# An antibody Fv against Immunity protein 70

A leucine in a loop crowded with aspartates marks this site on Immunity protein 70 from Lachnospiraceae, with more acidic side chains lining the helices nearby. Every statement about binding here rests on computed structures and outcomes, not on experiments.

Target: MELYLAKTLDGMKKYGPIYDLSMEPAERVESYQFGFEENEWLLDNVIDGINAECDTLLDDGDYDFISADKCKALKDYLKKMDKSMIPSEYHEVIQKLIEFSDKAIEYGTGMAIDL

Starting design: VH: QVQLQQSGAELVKPGASVKLSCKASGYRADKLAIYWVKQRPGQGLEWIGEISLYYGKTNFNEKFKSKATLTVDKSSSTAYMQLSSLTSEDSAVYYCTRGRSSFYWGQGTLVTVSA VL: DIQMTQSPASLSVSVGETVTITCRASENILYSLAWYQQKQGKSPQLLVYAKNKLYDGVPSRFSGSGSGTQYSLKINSLQSEDFGSYYCQHSLKRRLTFGGGTKLEIK

Co-folded model of the target and the binder:
């Protein structure tokens, strides 16, 4: 289970609006790996909001891409979450989602969530 | 995309057991979570439980925890549901679906429990 | 568990009419609401996920709305293919609960 951040989209395979970042080298794509417990917590608490705010279609075992123009909405959604309601073991994956959304905006690229 | 193919109709006697199958195929089929849903004739939909095809981890509706056993064959991406100690209340169509929003449904398996 | 109360249980309407089906949850379900259509003898089909997002291929005459504990599916200008049963569903806390259903019949 991973987050992917595209440093560039040049020469990447595209299926409709979706770039597949999962097979790209580290010089082109930054990744962050997370475990099963984090994945289940994201599914229970975060993913439906991402689908609503970013027009993604994510569920158990899905992959979707979030373009730079949607990463503002992603960041805003995540920052509205009540941080006191986020268990400390999930702070890192939330911070990585925010970090990748910021970098995707900066690069003019996008990020992916692989559940 | 994704297809869920279910096993054929079952005619069984009270007190027996039956094992239903749901084979996932297509994009990322080995990573899916399979959800099982019961529908009695003329009735609504009722969630039974879920199983991860990759991890084999289960989550149950407490109502069905003693009735249903969920297993997987990882090499064939097939989920199984065994229903035990069958009564007339178990006569229903049983669906498998993928994901919490159930984007894809199997065709359903009719189970008829008849003396 | 979170209770889902769906209304009406049945509705008799004519082609071209506009319908609203409602679901009330016993507690806040945030974004975790979906709507399904089931035609006689067929599997359910997803219409709406994440409370108001239309699934691919669903006609724009369908729309989902709501927040907190109150949610609605609206069908504008009914077509003959829209008759059947409709279900809401929540998925909060790794649990799935369906509403009791709404049978939409031709008048």
């Amino acid at each position: 289970m991973e987050l992917y951040l595209a440093k560039t989209l040049d020469g990447m395979k595209k299926y409709g609006p979706i770039y597949d970042l999962s097979m790209e080298p580290a010089e082109r794509v930054e990744s962050y790996q997370f475990g099963f417990e984090e994945n289940e917590w994201l599914l229970d608490n975060v993913i439906d909001g991402i689908n609503a705010e970013c027009d993604t279609l994510l569920d158990d075992g899905d992959y979707d891409f979030i373009s730079a123009d949607k990463c503002k909405a992603l960041k805003d959604y995540l920052k509205k979450m009540d941080k006191s309601m986020i268990p400390s073991e999930y702070h890192e994956v939330i911070q990585k989602l925010i970090e990748f959304s910021d970098k995707a905006i900066e690069y003019g690229t996008g990020m992916a969530i692989d559940l | 995309q994704v297809q869920l193919q279910q096993s054929g109709a079952e005619l069984v006697k009270p007190g027996a057991s039956v094992k239903l199958s749901c084979k996932a195929s297509g994009y990322r089929a080995d990573k899916l979570a399979i959800y099982w849903v019961k529908q009695r004739p003329g009735q609504g939909l009722e969630w039974i439980g879920e199983i991860s095809l990759y991890y084999g981890k289960t989550n149950f509706n407490e109502k069905f925890k003693s009735k249903a056993t969920l297993t997987v064959d990882k090499s064939s991406s097939t989920a199984y549901m065994q229903l035990s100690s069958l009564t007339s209340e178990d006569s229903a169509v049983y669906y498998c679906t993928r994901g919490r929003s159930s984007f894809y449904w199997g065709q359903g398996t009719l189970v008829t429990v008849s003396a | 568990d979170i209770q889902m109360t769906q209304s009406p249980a049945s509705l008799s309407v004519s082609v071209g009419e506009t319908v609203t089906i409602t679901c009330r949850a016993s507690e806040n379900i945030l974004y975790s609401l979906a709507w399904y259509q089931q035609k006689q003898g067929k599997s359910p089909q997803l219409l709406v996920y994440a409370k108001n997002k239309l699934y691919d291929g669903v006609p724009s005459r369908f729309s989902g709305s709501g927040s907190g504990t109150q949610y609605s599916l609206k069908i504008n200008s009914l077509q003959s293919e829209d008759f059947g049963s409709y279900y809401c569903q929540h998925s909060l806390k790794r649990r799935l609960t369906f509403g009791g259903g709404t049978k939409l019949e031709i008048k």

HC and LC mark the antibody's heavy and light chains, each numbered sequentially. Residues without a prefix belong to the target. Each round modifies the working design, the best so far, and is compared with it.

## The acidic helix and loop

Round 1 makes HC Lys31His + HC Lys57Leu + LC Lys93Arg. HC Lys57 lies against Phe36 and forms a salt bridge with Glu40, while HC Lys31 grazes Gly61 and LC Lys93 grazes Asp44. The set is predicted to be damaging and is dropped. The leucine keeps the Phe36 contact but cannot pair with Glu40, and the other replacements stay peripheral. HC Tyr27 gains Tyr15, while HC Arg28 loses its hydrogen bond to the Gly61 backbone. The lost polar contacts may explain the decline.

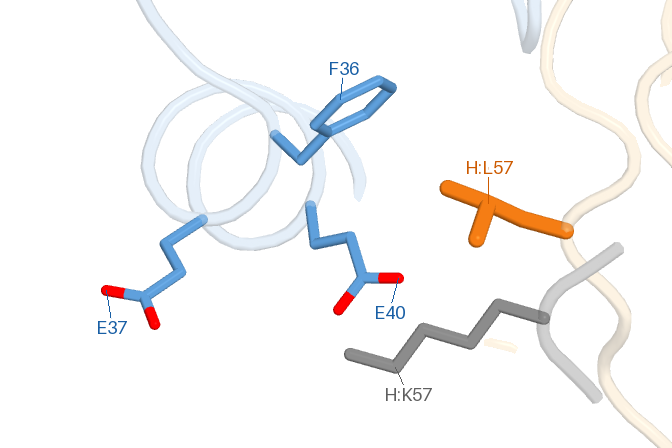
HC Lys57Leu near Phe36 and Glu40, with the old side chain gray, the new one orange and target residues blue. Dashes in these pictures mark polar contacts in a single prediction; the discussion ignores those that don't recur across predictions.

Round 2 tries HC Arg100His + LC Tyr31Phe + LC Leu92Tyr + LC Arg94Ser. HC Arg100 pairs with Asp48 and Asp59, and LC Arg94 with Glu40, Asp44 and Asp60. LC Tyr31 covers Asp48, Gly49 and Ala52 and hydrogen-bonds to Glu53; LC Leu92 has no stable partner. Computed binding goes down sharply, and the complex cannot be modelled reliably. Removing positive charge opposite so many carboxylates is a likely cause.

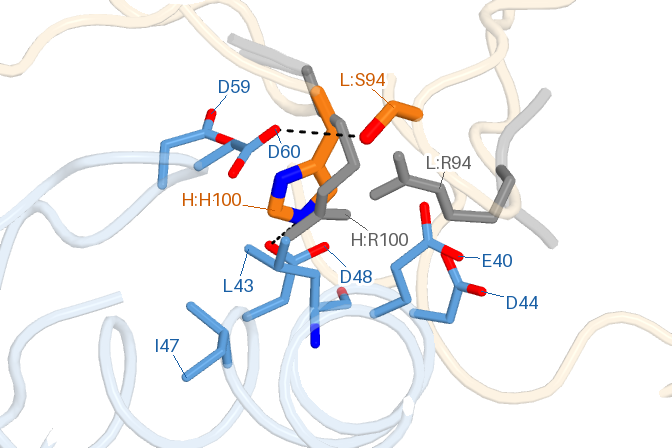
HC Arg100His and LC Arg94Ser among Glu40, Asp44, Asp48, Asp59 and Asp60.

Round 3 introduces HC Arg28Gln + HC Arg98Leu + LC Ser32Tyr + LC Tyr49Leu. HC Arg28 contacts Gly61 and Tyr63 and pairs with Asp114, while HC Arg98 pairs with Asp62. LC Ser32 hydrogen-bonds to Asp48, and the framework residue LC Tyr49 rests on Leu57. The combination is predicted to be severely damaging, leaving the binding mode uncertain. Lost charge, or crowding where the small serine sat, could be responsible.

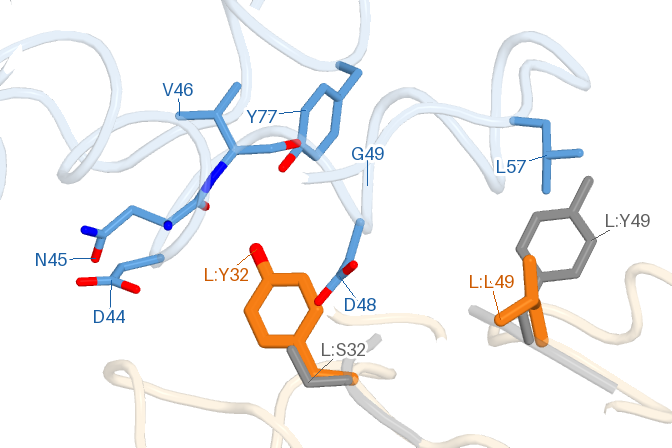
LC Ser32Tyr and LC Tyr49Leu overlaid on the earlier pose, near Asp48 and Leu57.

## Around Leu57 and Asp62

In round 4, HC Arg98Lys + HC Phe103Tyr + LC Ser32Asn + LC Tyr49Pro alter the partners of Asp62, Leu57, Asp48 and Leu57 again, respectively. Computed binding goes far down, with no dependable placement of the antibody. Charge is preserved, so shape may be the problem: proline, in particular, removes an aromatic face and can distort a framework strand.

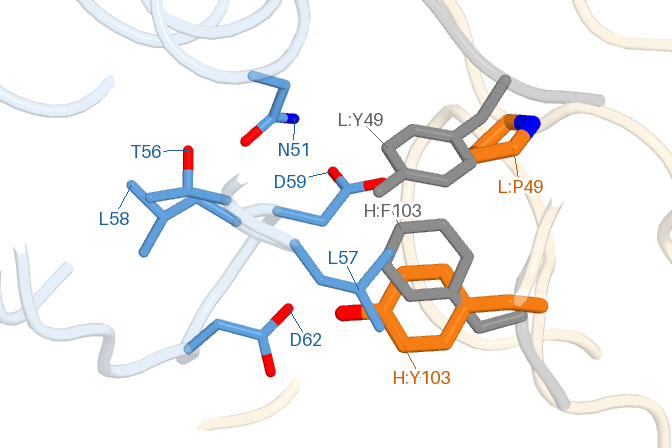
LC Tyr49Pro and HC Phe103Tyr overlaid on the earlier pose, around Leu57.

Round 5 combines HC Arg98Thr + HC Arg100His + LC Tyr55Leu. The arginines pair with Asp62, Asp48 and Asp59, and LC Tyr55 touches Leu57. This is predicted to be damaging. The threonine only brushes Asp62, the histidine lies against Leu57, and the leucine has no consistent contact. The histidine's new packing apparently cannot replace the salt bridges.

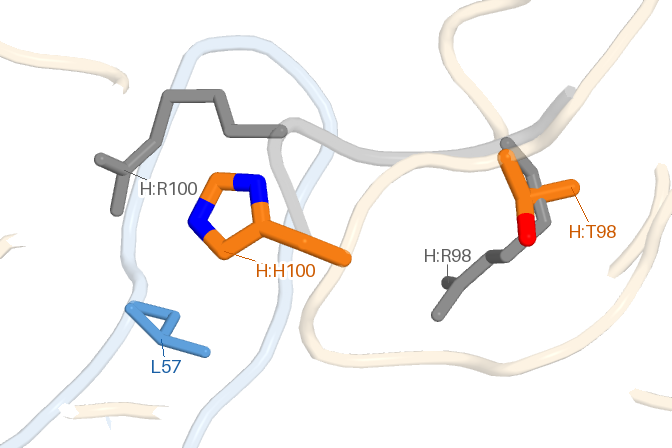
HC Arg100His and HC Arg98Thr with Leu57, the old binder overlaid on the new pose.

Round 6 makes HC Arg28His + HC Ala33His + HC Phe103Pro. HC Arg28 reaches Gly61, Tyr63 and Asp114, HC Ala33 sits against Asp60, and HC Phe103 touches Leu57. The substitutions are predicted to be tolerated, with essentially level binding, and the starting sequence remains the working design. HC His28 keeps only Gly61, the proline leaves Leu57, and HC Lys57 loses its salt bridge. However, HC His33 hydrogen-bonds to Glu40 and, through backbone, to Asp60, and an unfavorable approach of HC Glu50 to Asp60 disappears. Gains and losses seem to cancel.

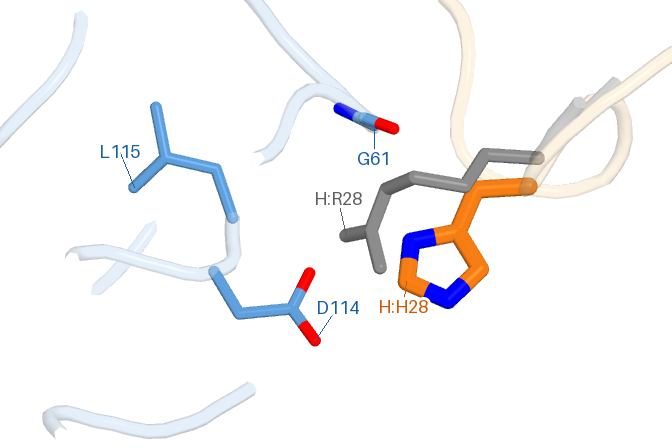
HC Arg28His near Gly61 and Asp114, the old binder overlaid on the new pose.

## The CDR3 arginines and light-chain tyrosines

Round 7 applies HC Arg98Asn + HC Arg100Asp + LC Arg94Trp to the arginines that pair with acids from Glu40 to Asp62. Computed binding goes down steeply, and no trustworthy complex emerges. Besides removing positive charge, the set puts an aspartate near Asp48 and Asp59, where repulsion is likely.

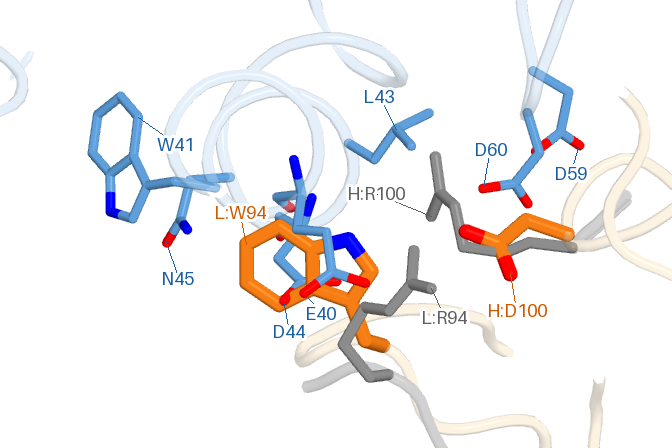
LC Arg94Trp and HC Arg100Asp overlaid on the earlier pose, near Glu40, Asp44, Asp59 and Asp60.

Round 8 tests LC Tyr49Thr + LC Tyr55Ile + LC Arg94Tyr. Both original tyrosines lie against Leu57, and the arginine engages Glu40, Asp44 and Asp60. The result is predicted to be highly damaging, and the antibody's position is unresolved. Nonpolar cover and charge pairing probably suffer together.

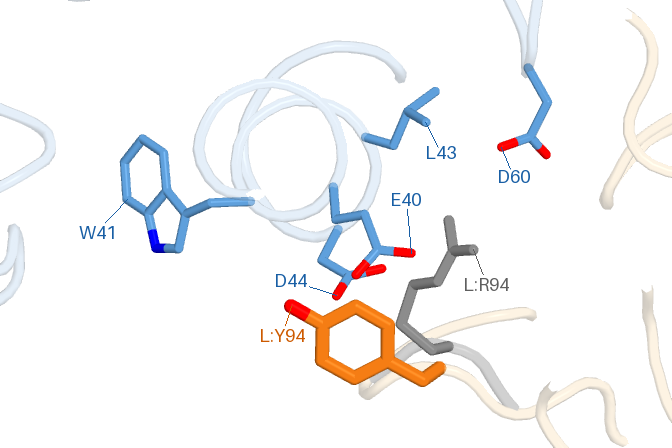
LC Arg94Tyr overlaid on the earlier pose, near Glu40, Asp44 and Asp60.

Round 9 makes HC Tyr27Ser + LC Tyr49Trp + LC Tyr55His. HC Tyr27 skims Tyr63, and the light-chain tyrosines flank Leu57. Computed binding goes down by a wide margin. The tryptophan keeps Leu57 and adds Asn51, but neither serine nor histidine holds a contact, and HC Arg28 leaves Tyr63. These modest losses do not fully explain so large a drop.

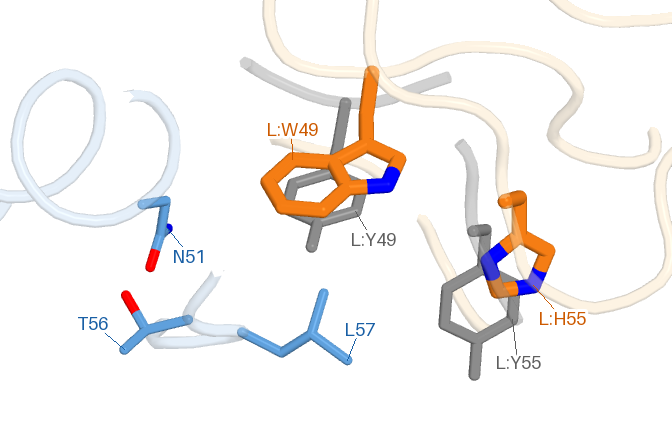
LC Tyr49Trp and LC Tyr55His beside Asn51, Thr56 and Leu57.

## The heavy-chain loops and Asp59 to Gly61

Round 10 brings HC Ala33Ile + HC Lys57Leu + HC Ser101Leu. The alanine touches Asp60, the lysine meets Phe36 and Glu40, and the serine hardly reaches Asp59. The set is predicted to be strongly advantageous and becomes the working design.

HC Ile33 spans Asp60 and Gly61, and HC Leu57 retains Phe36. HC Leu101 lies across Leu57 and Asp59, with a backbone hydrogen bond to the latter. HC Tyr27 gains Tyr15 and Asp20, and HC Arg100 gains a backbone hydrogen bond to Asp60, although a few contacts elsewhere lapse. Larger aliphatic side chains plausibly fill space along the loop. HC Lys57Leu also appeared in round 1, which points toward the other substitutions without separating them.

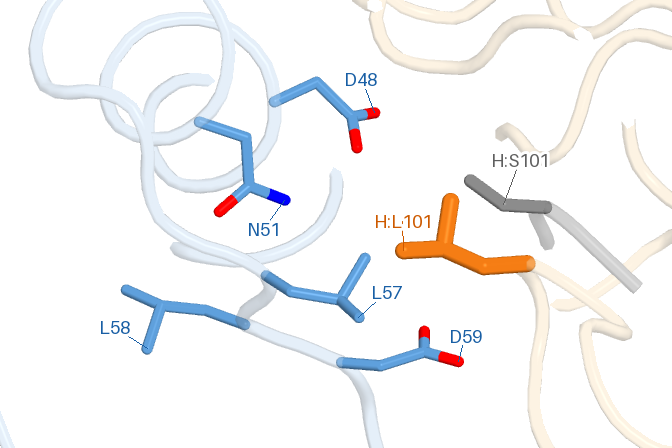
HC Ser101Leu beside Leu57, Leu58 and Asp59.

Round 11 tries HC Tyr27Val + HC Arg98Asn + LC Tyr31Phe. HC Tyr27 touches Tyr15 and hydrogen-bonds to Asp20, HC Arg98 now pairs with Asp59 as well as Asp62, and LC Tyr31 hydrogen-bonds to Glu53. Computed binding goes down heavily, with no credible docking. Each substitution removes a group that binds a carboxylate, which may explain the loss.

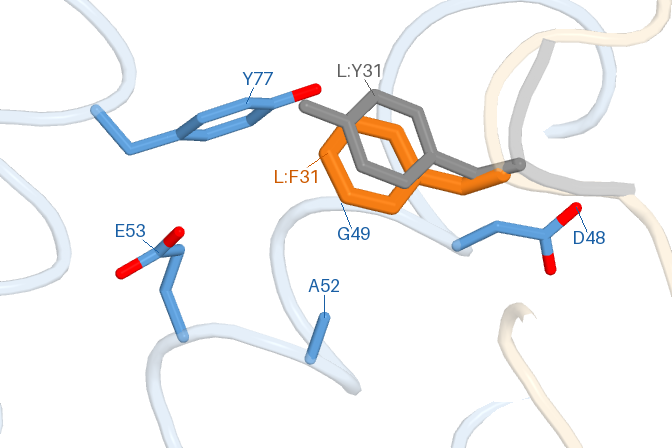
LC Tyr31Phe near Asp48, Gly49, Ala52 and Glu53.

Round 12 makes HC Tyr27Trp + HC Arg100Tyr + LC Ser32Lys + LC Lys93Arg. HC Tyr27 meets Tyr15 and Asp20, and HC Arg100 pairs with Asp48 and Asp59. LC Ser32 hydrogen-bonds to Asp48, and LC Lys93 makes a backbone hydrogen bond to Asp44. The group is predicted to be very damaging, and its contacts cannot be assigned. The added lysine apparently cannot stand in for the lost arginine, and the extra bulk may not fit.

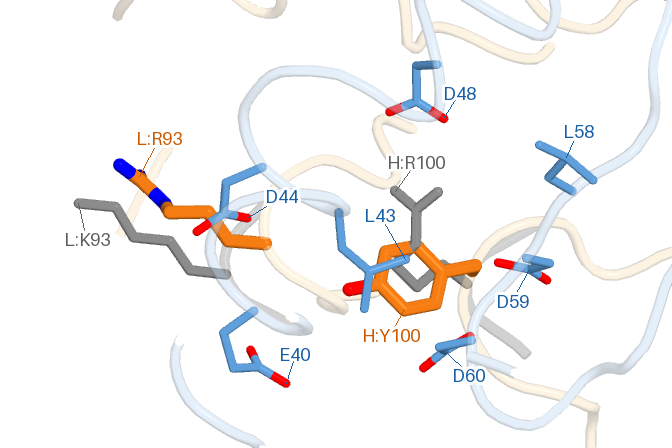
HC Arg100Tyr and LC Lys93Arg overlaid on the earlier pose, near Asp44, Asp48, Asp59 and Asp60.

## The flanks of the acidic loop

Round 13 combines HC Lys31His + HC Phe103Leu + LC Lys93Arg + LC Arg94Lys. The original residues respectively graze Gly61, touch Leu57, bond through backbone to Asp44 and pair with Glu40. Computed binding goes up, and all four substitutions join the working design. Each keeps its partner, though LC Lys94 lies against Glu40 without a salt bridge. These contacts do not explain the gain. Every substitution from round 1 is now present, suggesting that their effect depends on context.

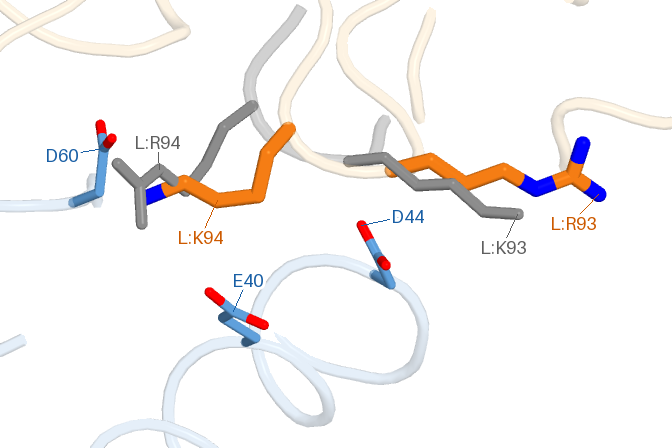
LC Arg94Lys and LC Lys93Arg near Glu40, Asp44 and Asp60.

Round 14 applies HC Leu57Ala + HC Leu103Phe + LC Tyr49Arg. HC Leu57 touches Phe36 and HC Leu103 touches the target's Leu57. LC Tyr49 covers Asn51 and Leu57 and hydrogen-bonds to the Thr56 backbone. The trio is predicted to be badly damaging. The phenylalanine keeps its contact, but the alanine loses Phe36 and the arginine retains only the hydrogen bond. HC Tyr35 and HC Arg100 also lose hydrogen bonds to Asp60, which again lies close to HC Glu50. Reduced nonpolar packing probably contributes.

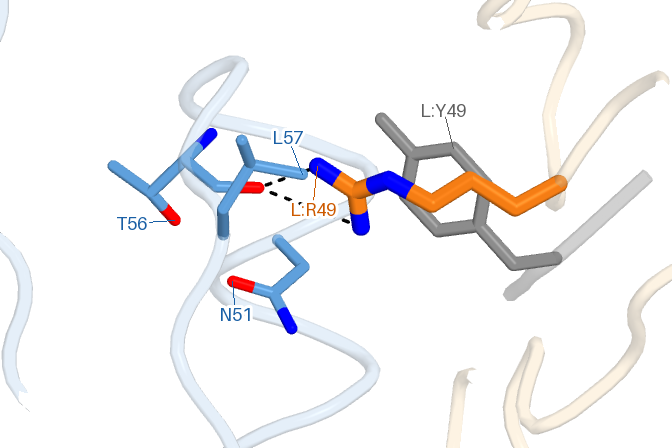
LC Tyr49Arg beside Asn51, Thr56 and Leu57.

Round 15 makes HC Tyr27Val + HC Tyr35Lys + HC Arg98His + LC Ala50Ile. HC Tyr27 touches Tyr15 and Ile18 and hydrogen-bonds to Asp20, HC Tyr35 hydrogen-bonds to Asp60, and HC Arg98 pairs with Asp62. LC Ala50 sits against Asn51 and Ala52. Computed binding goes down markedly, without a reliable structure. Lost polar contacts and crowding against the helix are both plausible causes.

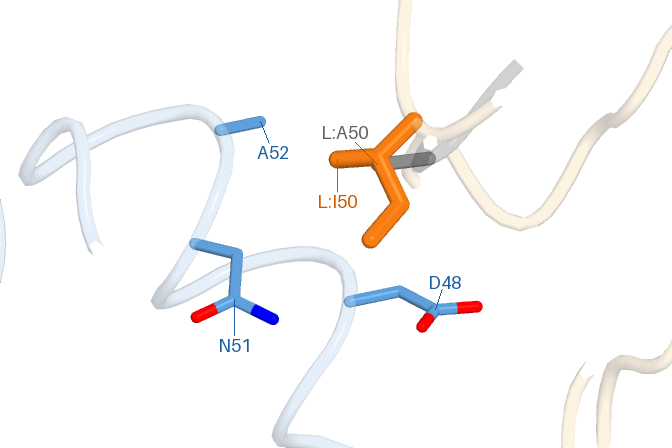
LC Ala50Ile next to Asp48, Asn51 and Ala52.

## The whole interface

The best design carries the substitutions of rounds 10 and 13. It is predicted to bind far better than the start, with a confidently modelled interface.

Final design: VH: QVQLQQSGAELVKPGASVKLSCKASGYRADHLIIYWVKQRPGQGLEWIGEISLYYGLTNFNEKFKSKATLTVDKSSSTAYMQLSSLTSEDSAVYYCTRGRLSLYWGQGTLVTVSA VL: DIQMTQSPASLSVSVGETVTITCRASENILYSLAWYQQKQGKSPQLLVYAKNKLYDGVPSRFSGSGSGTQYSLKINSLQSEDFGSYYCQHSLRKRLTFGGGTKLEIK

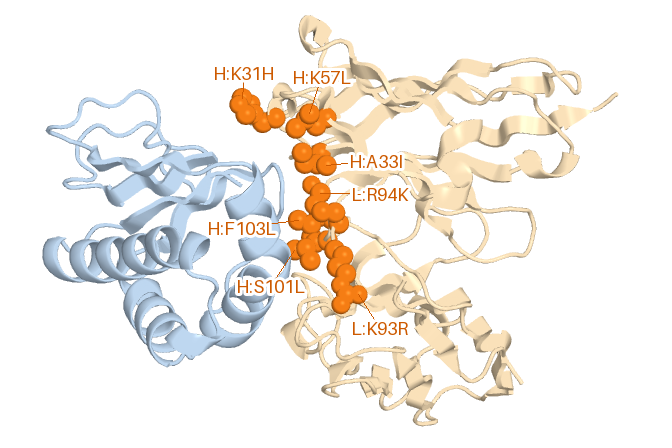
The final complex, with the target pale blue, the binder pale orange and side chains that differ from the start as orange spheres.

The predictions favor positive charge facing the acids and close packing along the loop from Leu57 to Gly61. HC Arg98 pairs with Asp62 and HC Arg100 with Asp48. Every set replacing either is predicted to be damaging, although no substitution is tested alone. Charge appears more negotiable at Glu40 and Asp114, where salt bridges can be lost without a net predicted cost.

The target's Leu57 suits a cluster of HC Leu101, HC Leu103, LC Tyr49 and LC Tyr55. The favored design also places HC Ile33 against Asp60 and Gly61, and HC Leu57 against Phe36. Tyrosines at HC 27, HC 35 and LC 31 combine packing with hydrogen bonds to Asp20, Asp60 and Glu53, respectively.

The predictions argue against neutral or acidic replacements for the CDR-H3 arginines, replacing those tyrosines, and enlarging LC Ser32 or LC Ala50 where the light chain meets the target's helix.